The target is the protein component of ribonuclease P from Bacteroidota, part of the enzyme that trims the 5′ ends of precursor tRNAs. The sequence used may cover just one domain.

Target sequence: MKFDLKKSERIHHRDEIQMLFTKGKTFVDFPFRVIYLSVPKETEAVKIAVSIPKKKIKKAVDRNLLKRRTKEAYRLNKHSLKSAIAKQEFTLLIMFIFQSKEILPFMEIQDKINRILLRLEKLYGKTD

The starting design is an 81-residue minibinder: DEEELKLVYKKKLRNGDIEVELYVARYYDSELEAQMYLVIIIDIDEKGEFEIREHYEIPADDEEELREIIKKEEILKEFFD

Modelled complex:
């Protein structure tokens, strides 16, 4: 059963990762490092990936919980950004990399994700 | 305002049926006022789909210093021999 995101909304090809690391831009809004890049337009306006590293979060059950919380936070808050990018002639790739050693509650993750998405919307909605 | 990544190193290894790729990108972190390396390791399955295994953020003045720091990491040293 598909819970949070369609496969098409996820970054799933290694070429996408290579593009992110070759041409991407990055910033930190703790607990996330964000890597993002505009690429040639696809059907989906925005595609995401979430990384919860083993070095920070040792137990797999905790990593899966944080990944689910992050994906759910995105799913609930994605629509304004997706609408803004859909008007453009590109697709936006976004990678969220978790940096905390703590199992953060959903509401804190959602607040930070929403702030990140609003920041990205401002960057691409304001194309002087 | 945003820091641009520059890919400086990429390495492939195979672990059974899984392809493992390491990417190393350099950036300047203006808040820390330091040159940084972002290292990410991904597992790629037979269908070309990936999972992020690990990532590291390593301050280093250049790639020589980076390699010395990485050689102390057991998981990473296979990628830099």
């Amino acid at each position: 059963m598909k819970f949070d995101l369609k496969k098409s909304e996820r970054i799933h090809h290694r070429d996408e990762i290579q593009m992110l690391f070759t041409k991407g831009k990055t910033f930190v809004d703790f607990p996330f490092r964000v890597i993002y890049l505009s690429v040639p337009k696809e059907t989906e306006a925005v595609k995401i990936a979430v990384s919860i590293p083993k070095k920070k979060i040792k137990k797999a059950v905790d990593r899966n919980l944080l990944k689910r919380r992050t994906k759910e936070a995105y799913r609930l808050n994605k629509h304004s950004l997706k609408s803004a990018i859909a008007k453009q002639e590109f697709t936006l790739l976004i990678m969220f990399i978790f940096q905390s050693k703590e199992i953060l509650p959903f509401m804190e993750i959602q607040d930070k994700i929403n702030r990140i998405l609003l920041r990205l919307e401002k960057l691409y909605g304001k194309t002087d | 305002d945003e820091e641009e990544l520059k890919l400086v190193y990429k390495k492939k290894l195979r672990n059974g049926d899984i392809e493992v790729e390491l990417y190393v990108a350099r950036y300047y972190d203006s808040e820390l006022e330091a040159q940084m390396y972002l290292v990410i390791i991904i597992d790629i399955d037979e269908k070309g789909e990936f999972e992020i295994r690990e990532h590291y953020e390593i301050p280093a003045d250049d790639e020589e210093e980076l390699r010395e720091i990485i050689k102390k990491e057991e998981i990473l040293k296979e990628f830099f021999d």

The site on the target spans a helix bearing Arg14, Ile17, Gln18 and Phe21, strands bearing Lys25, Thr26, Arg33 and Ile97, and loops that include His12 and Lys54. The binder meets it mainly with its N-terminal loop and four strands. Every structure here is computed, and every effect on binding comes from a model's assessment of the interface, not from measurement. Each candidate makes one swap in the current lead, the best design so far, and is compared with it.

## Candidate 1: position 2

What happens on changing glutamate 2 to valine in the binder's N-terminal loop?

Result: Predicted affinity rises. Glu2 lay against target Lys25, Tyr36 and Leu123 and formed a salt bridge with Arg119. Valine keeps only the Lys25 contact, but binder Asp1 takes over the bridge, which may make the second acid unnecessary. Farther away, binder Phe50 gains a backbone hydrogen bond with target His12, while binder Glu51 loses a salt bridge to target Lys67. Val2 is carried forward.

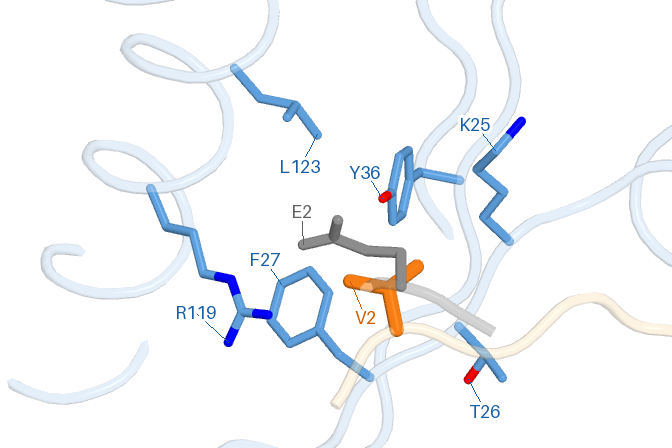
Glutamate 2 to valine near target Lys25, Tyr36 and Arg119, with the old side chain gray, the new one orange and target residues blue. Here and below, any dashes link polar atoms that lie close in one sampled model; the description keeps to bonds found in a majority of the models.

## Candidate 2: position 4

How does glutamate 4 to leucine, in the same loop, fare?

Result: Predicted affinity holds steady. Glu4 only grazes target Gly24 and Lys25. Leucine settles against Lys25, but this peripheral contact seems to add little, and Glu4 stays.

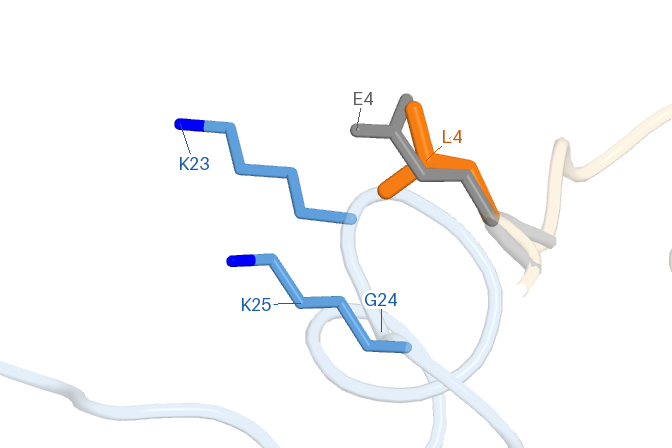
Glutamate 4 to leucine beside target Lys23, Gly24 and Lys25.

## Candidate 3: position 7

What follows from leucine 7 to glutamine in the first strand?

Result: The swap is predicted to impair binding. Leu7 rests on target Phe21 and Thr22. Glutamine keeps the backbone hydrogen bond to Phe21 and adds a hydrogen bond to Gln18, but gives up the packing. A polar amide is probably a poor substitute for a hydrocarbon against an aromatic ring. Leu7 stays.

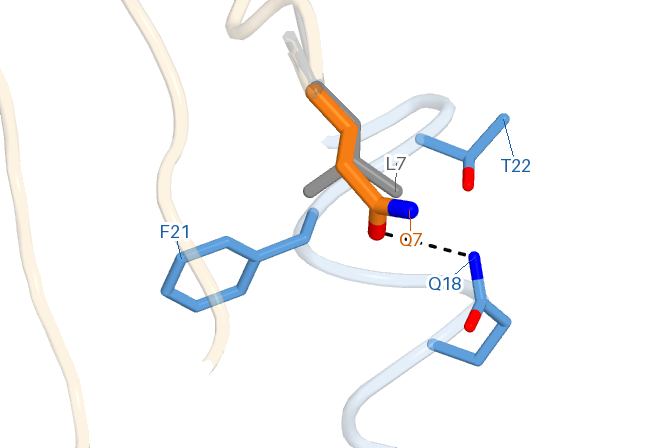
Leucine 7 to glutamine with target Gln18, Phe21 and Thr22.

## Candidate 4: position 44

What does isoleucine 44 to leucine do in the third strand?

Result: Predicted affinity falls, although both isomers touch target Arg14. Elsewhere, binder Glu51 regains its salt bridge, but Tyr27 and Leu38 lose packing and Phe50 loses its backbone bond to target His12. Isoleucine branches close to the backbone, which suits strands, so leucine may support the sheet less well. Ile44 is kept.

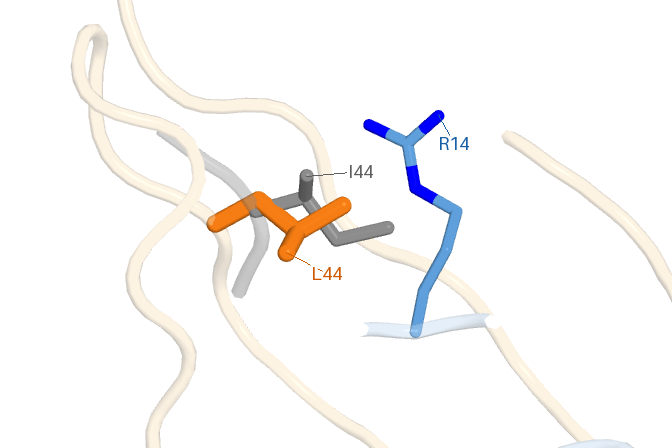
Isoleucine 44 to leucine against target Arg14.

## Candidate 5: position 49

How does the model respond to glutamate 49 to tyrosine in the fourth strand?

Result: Predicted affinity falls steeply. Glu49 forms a salt bridge with target Lys7 and touches His12. With tyrosine, the model cannot place the binder reliably, so there are no trustworthy new contacts and the cause remains open. The lead is unchanged.

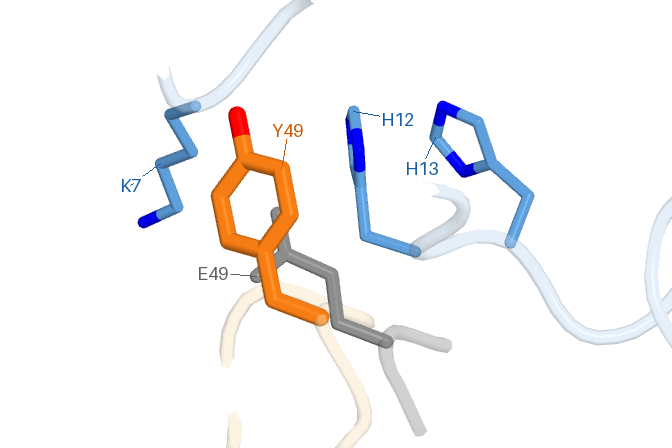
Glutamate 49 to tyrosine near target Lys7, His12 and His13.

## Candidate 6: position 55

What comes of histidine 55 to glutamate, farther along that strand?

Result: The swap is predicted to impair binding severely. His55 hydrogen-bonds to target Ser51 and nestles against Ser51, Pro53 and Ile97. Glutamate instead pairs with Arg33 and hydrogen-bonds to Gln99, while binder Leu7, Tyr23 and Tyr27 each lose a contact. The ring appears to seat the binder in a way the new salt bridge cannot replace. His55 stays.

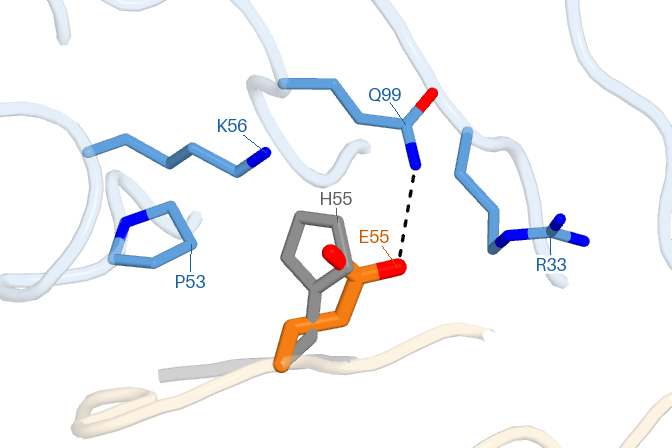
Histidine 55 to glutamate with target Arg33, Pro53 and Gln99, the old binder overlaid on the new pose.

## Candidate 7: position 54

What is the effect of glutamate 54 to histidine, next door?

Result: Predicted affinity drops sharply. Binder Glu54 lies against target Lys54, and histidine touches both Lys54 and Lys55, so the contacts alone do not explain the drop. Possibly this lysine-rich loop prefers a negative charge nearby. Glu54 is retained.

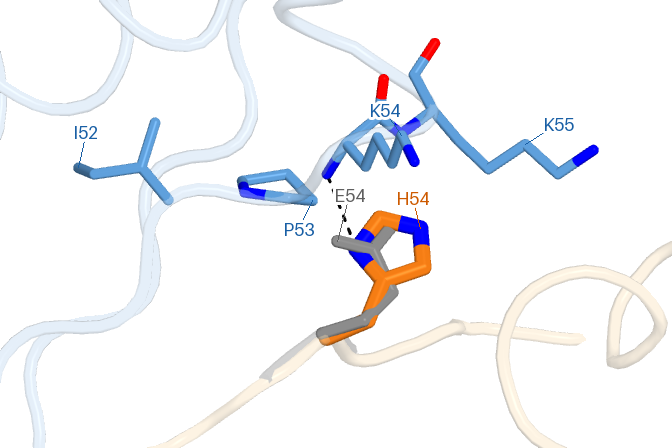
Glutamate 54 to histidine by target Pro53, Lys54 and Lys55.

## Candidate 8: position 27

Does tyrosine 27 to phenylalanine, in the second strand, make a difference?

Result: Predicted binding is essentially unchanged. Removing the hydroxyl costs a hydrogen bond to target Arg33, but the ring still sits on Thr26 and Arg33, and binder Glu57 adds packing on Arg33. The hydroxyl looks dispensable. The lead keeps Tyr27.

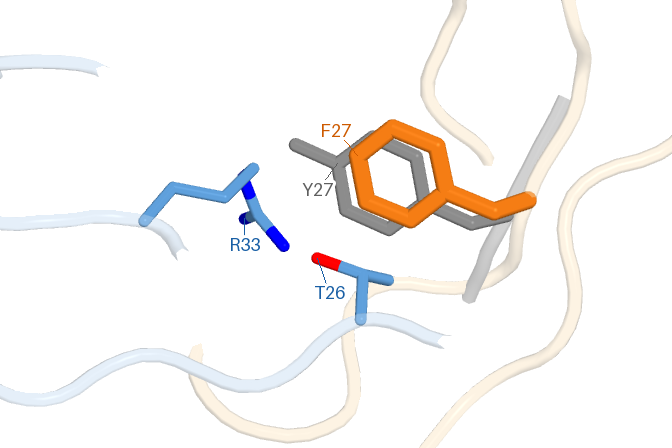
Tyrosine 27 to phenylalanine against target Thr26 and Arg33.

## Candidate 9: position 57

How does glutamate 57 to aspartate, in the fourth strand, turn out?

Result: Predicted affinity declines. Both acids hydrogen-bond to target Gln99, but only glutamate makes the salt bridge with Arg33. Aspartate is one carbon shorter and probably cannot reach both partners. Binder Tyr23, Tyr27 and Ile40 also lose contacts. Glu57 stays.

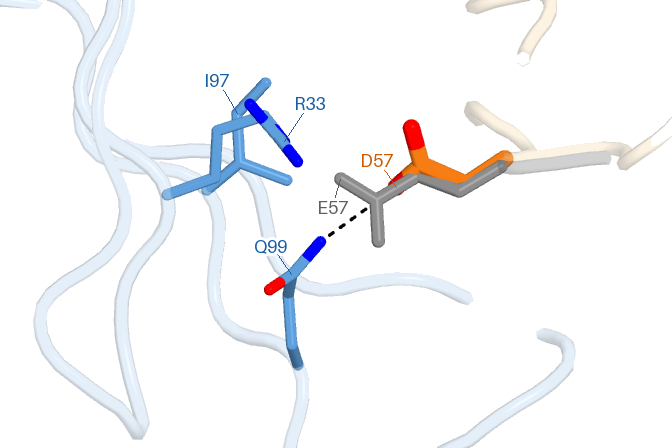
Glutamate 57 to aspartate near target Arg33, Ile97 and Gln99.

## Candidate 10: position 49

What about the same shortening elsewhere, glutamate 49 to aspartate?

Result: Predicted affinity stays level. Aspartate keeps the salt bridge with target Lys7 while losing the packing on Lys7 and His12, which suggests that this packing matters little. Glu49 remains.

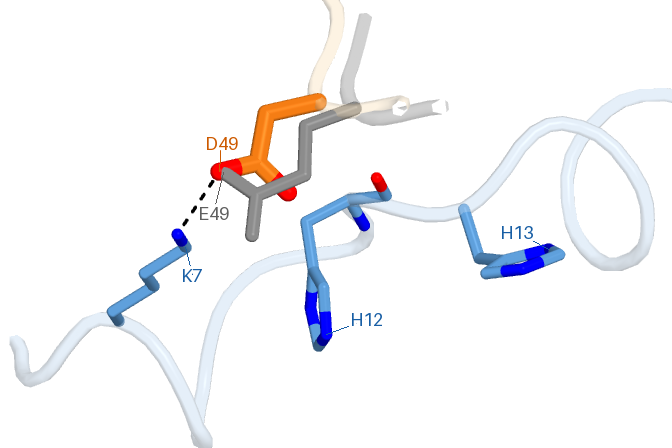
Glutamate 49 to aspartate with target Lys7, His12 and His13.

## Candidate 11: position 2

What happens with valine 2 to alanine in the N-terminal loop?

Result: This is predicted to impair binding. Alanine still touches target Lys25 and also meets Tyr36, but binder Asp1 loses its salt bridge with Arg119, and His55 its packing on Ser51. Valine's branched side chain may help hold the terminus where Asp1 can make that bridge. Val2 stays.

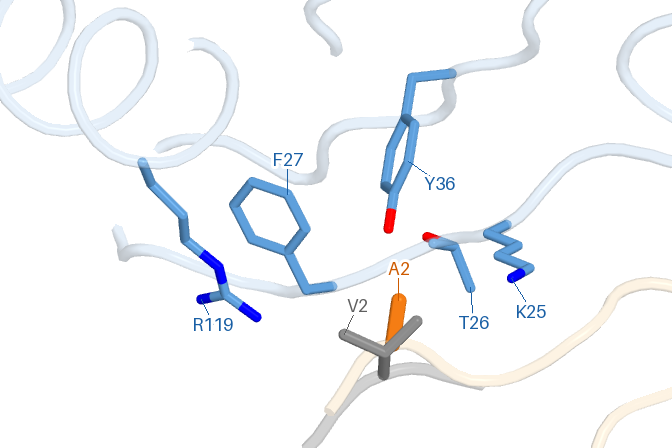
Valine 2 to alanine near target Lys25, Tyr36 and Arg119.

## Candidate 12: position 50

What does phenylalanine 50 to isoleucine bring to the fourth strand?

Result: The swap is predicted to improve binding. Phe50 covers target Ile11, His12, His13 and Ile17. Isoleucine trades Ile11 for Arg14 and keeps the rest, along with the backbone hydrogen bond to His12. Binder Ile42 now reaches target Arg14 and Ile17 too, so the smaller, still hydrophobic side chain may let the sheet sit closer to the helix. Ile50 joins the lead.

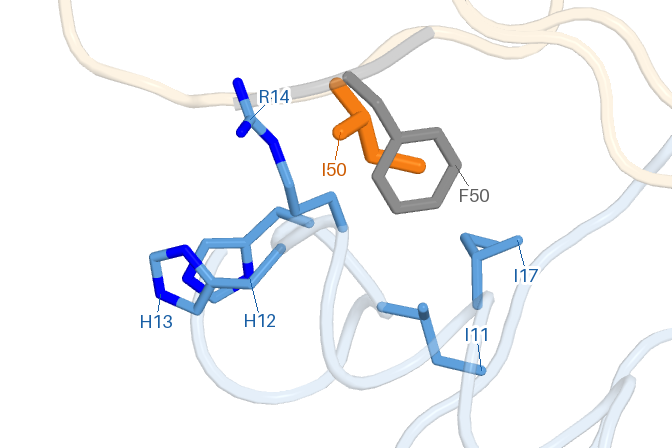
Phenylalanine 50 to isoleucine among target Ile11, His12, His13, Arg14 and Ile17.

## Candidate 13: position 23

How does tyrosine 23 to leucine, in the second strand, compare?

Result: Predicted affinity goes up. Tyr23 contacts target Ile17, Gln18 and Phe21, and leucine retains the last two. Binder Leu7 gains a contact with target Gln18 and Glu49 one with His12, while Leu38 and Ile42 lose contacts. A compact nonpolar side chain may fit the helix more comfortably, though the mixed changes leave that uncertain. Leu23 is carried forward.

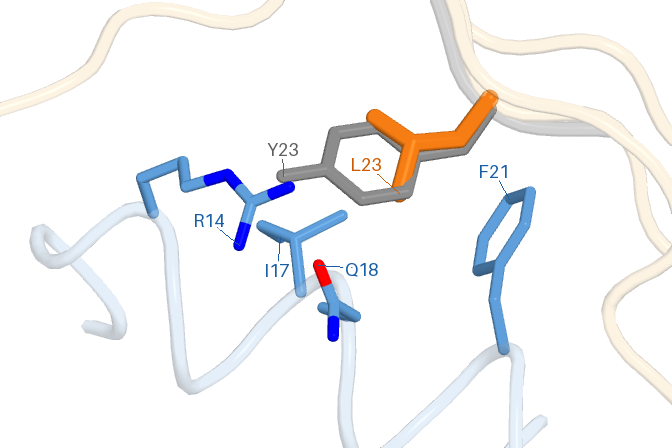
Tyrosine 23 to leucine facing target Ile17, Gln18 and Phe21.

## Candidate 14: position 49

What does glutamate 49 to tyrosine do now that the lead carries Ile50 and Leu23?

Result: There is no appreciable change in predicted affinity. Tyrosine gives up the salt bridge with target Lys7 and lies against His12 and His13. The same swap fared very badly in candidate 5, so its effect may depend on the surrounding design, or the earlier result may reflect an uncertain pose. Glu49 stays.

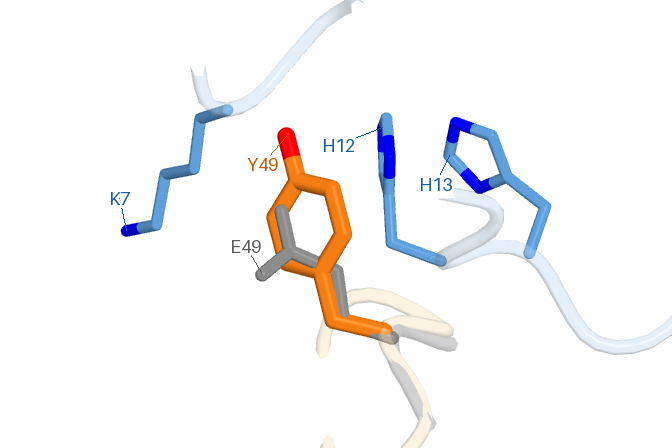
Glutamate 49 to tyrosine beside target Lys7, His12 and His13.

## Candidate 15: position 4

Does glutamate 4 to asparagine, in the N-terminal loop, alter anything?

Result: Predicted binding is about the same. Like glutamate, asparagine merely brushes target Gly24 and Lys25. Acidic, nonpolar and neutral polar side chains all perform alike here, as befits the rim of an interface. The lead is unchanged.

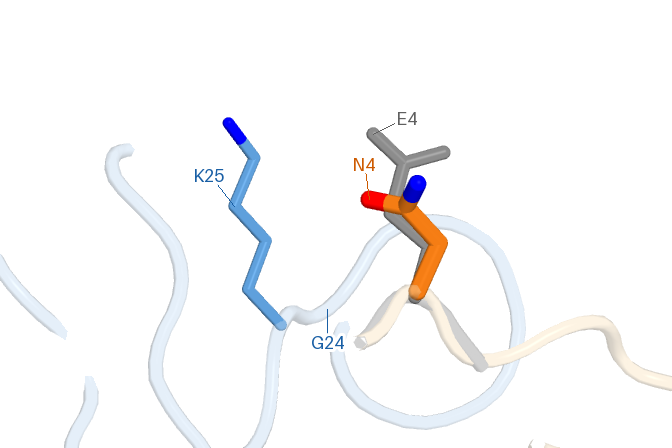
Asparagine in place of glutamate 4, near target Gly24 and Lys25.

## Candidate 16: position 10

What follows from lysine 10 to histidine in the first strand?

Result: Predicted affinity barely moves. Lys10 hydrogen-bonds to target Gln18 but brings a positive charge close to Arg14. Histidine removes that pairing of like charges and hydrogen-bonds to Arg14 instead of Gln18. The gains and losses may cancel, and Lys10 stays.

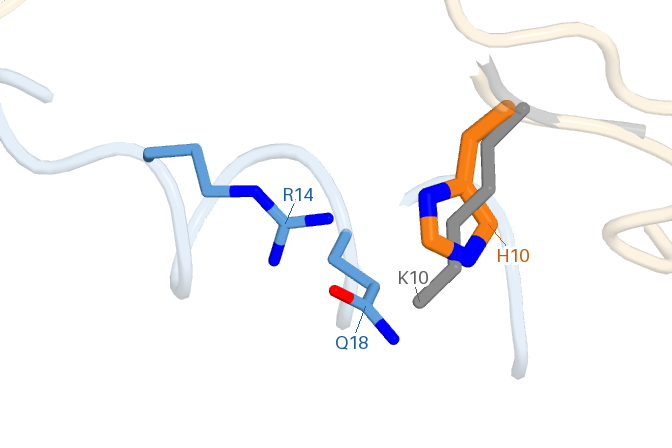
Lysine 10 to histidine with target Arg14 and Gln18.

## Candidate 17: position 3

How does glutamate 3 to glutamine, in the N-terminal loop, fare?

Result: The swap is predicted to leave binding much as it was. Both residues hydrogen-bond to target Thr26 backbone to backbone, an interaction that needs no side-chain charge. Binder Leu38 gains a contact with target Ile35, and Leu5 loses one with Thr26. Glu3 is kept.

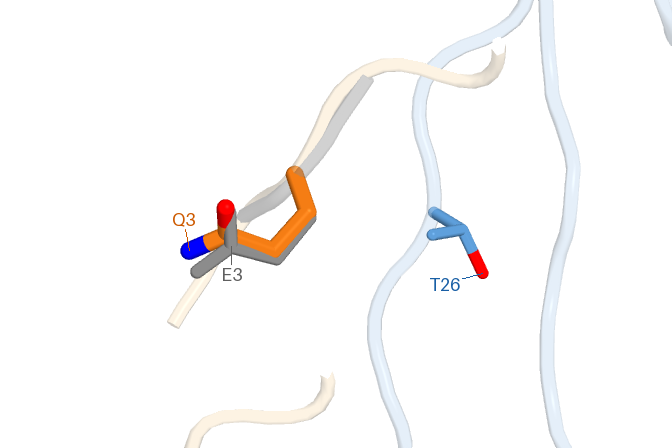
Glutamate 3 to glutamine beside target Thr26.

## Candidate 18: position 49

What does a charge reversal, glutamate 49 to lysine, do?

Result: Predicted affinity is effectively unchanged. The salt bridge with target Lys7 gives way to two neighboring positive charges, and the His12 contact disappears. The bridge seems to contribute little in this lead, perhaps because flexible lysines can turn toward water. Glu49 remains.

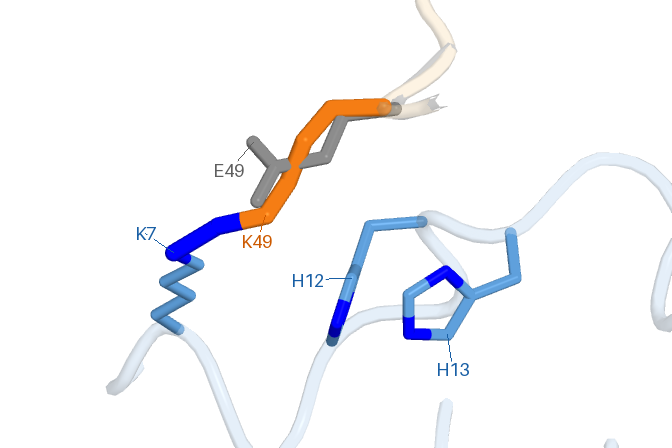
Glutamate 49 to lysine near target Lys7, His12 and His13.

## Candidate 19: position 50

What comes of isoleucine 50 to aspartate in the fourth strand?

Result: Predicted affinity falls. Aspartate keeps the backbone bond to target His12 and adds both a salt bridge with Arg14 and a hydrogen bond to its backbone. However, it stops packing against His12 and Ile17. Stripping water from a charged group is costly, and the new bonds probably cannot repay both that cost and the lost nonpolar contact. Ile50 stays.

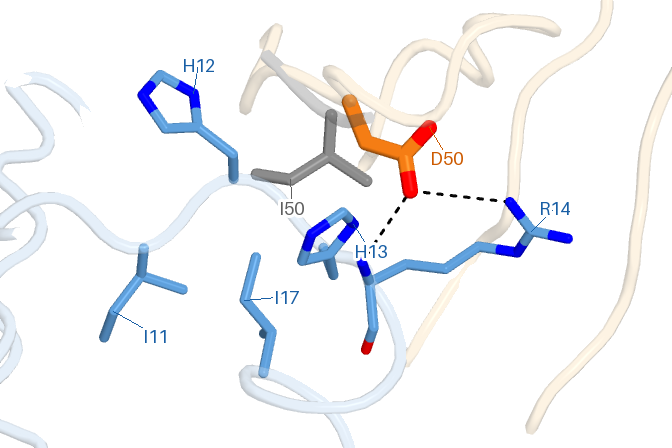
Isoleucine 50 to aspartate among target His12, His13, Arg14 and Ile17.

## The design and its target

The best design is candidate 13, which combines glutamate 2 to valine, phenylalanine 50 to isoleucine and tyrosine 23 to leucine. Its predicted affinity is far above that of the start, and the model is confident in its interface.

Final sequence: DVEELKLVYKKKLRNGDIEVELLVARYYDSELEAQMYLVIIIDIDEKGEIEIREHYEIPADDEEELREIIKKEEILKEFFD

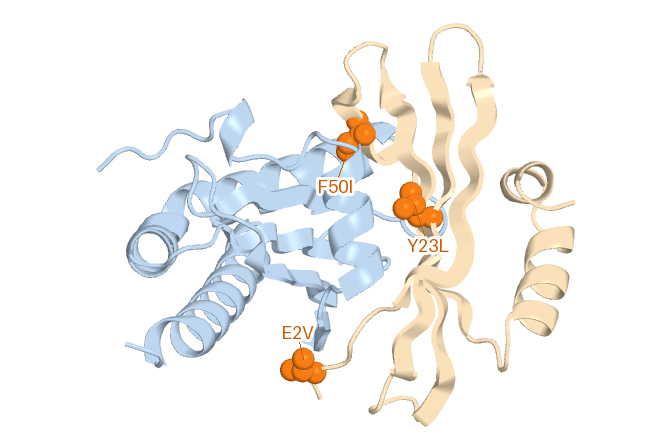
The final complex, with the target pale blue, the binder pale orange and the side chains that differ from the start as orange spheres.

The predictions favor nonpolar side chains of moderate size against the target's helix. Binder Leu5, Leu7, Leu23, Ala25, Leu38 and Ile40 gather around target Phe21, while Ile50 meets His12, Arg14 and Ile17. Leucine at 23 and isoleucine at 50 do better than the aromatic residues they replace, and isoleucine is preferred to leucine at 44.

Across the rest of the site, the predictions favor binder His55 against target Pro53 and Ile97, Glu54 beside the lysine-rich loop, and Glu57 with the length to reach Arg33. Valine suits position 2, with Asp1 pairing with target Arg119. Binder positions 3, 4, 10 and 27 tolerate the swaps tried, as does 49 in the final design.

The changes to avoid are shortening Val2 or Glu57, exchanging Glu54 for histidine, and giving up close packing at 7, 50 or 55 for a polar side chain. Although this target is rich in positive charge, a new salt bridge or hydrogen bond does not make up for that packing in these predictions.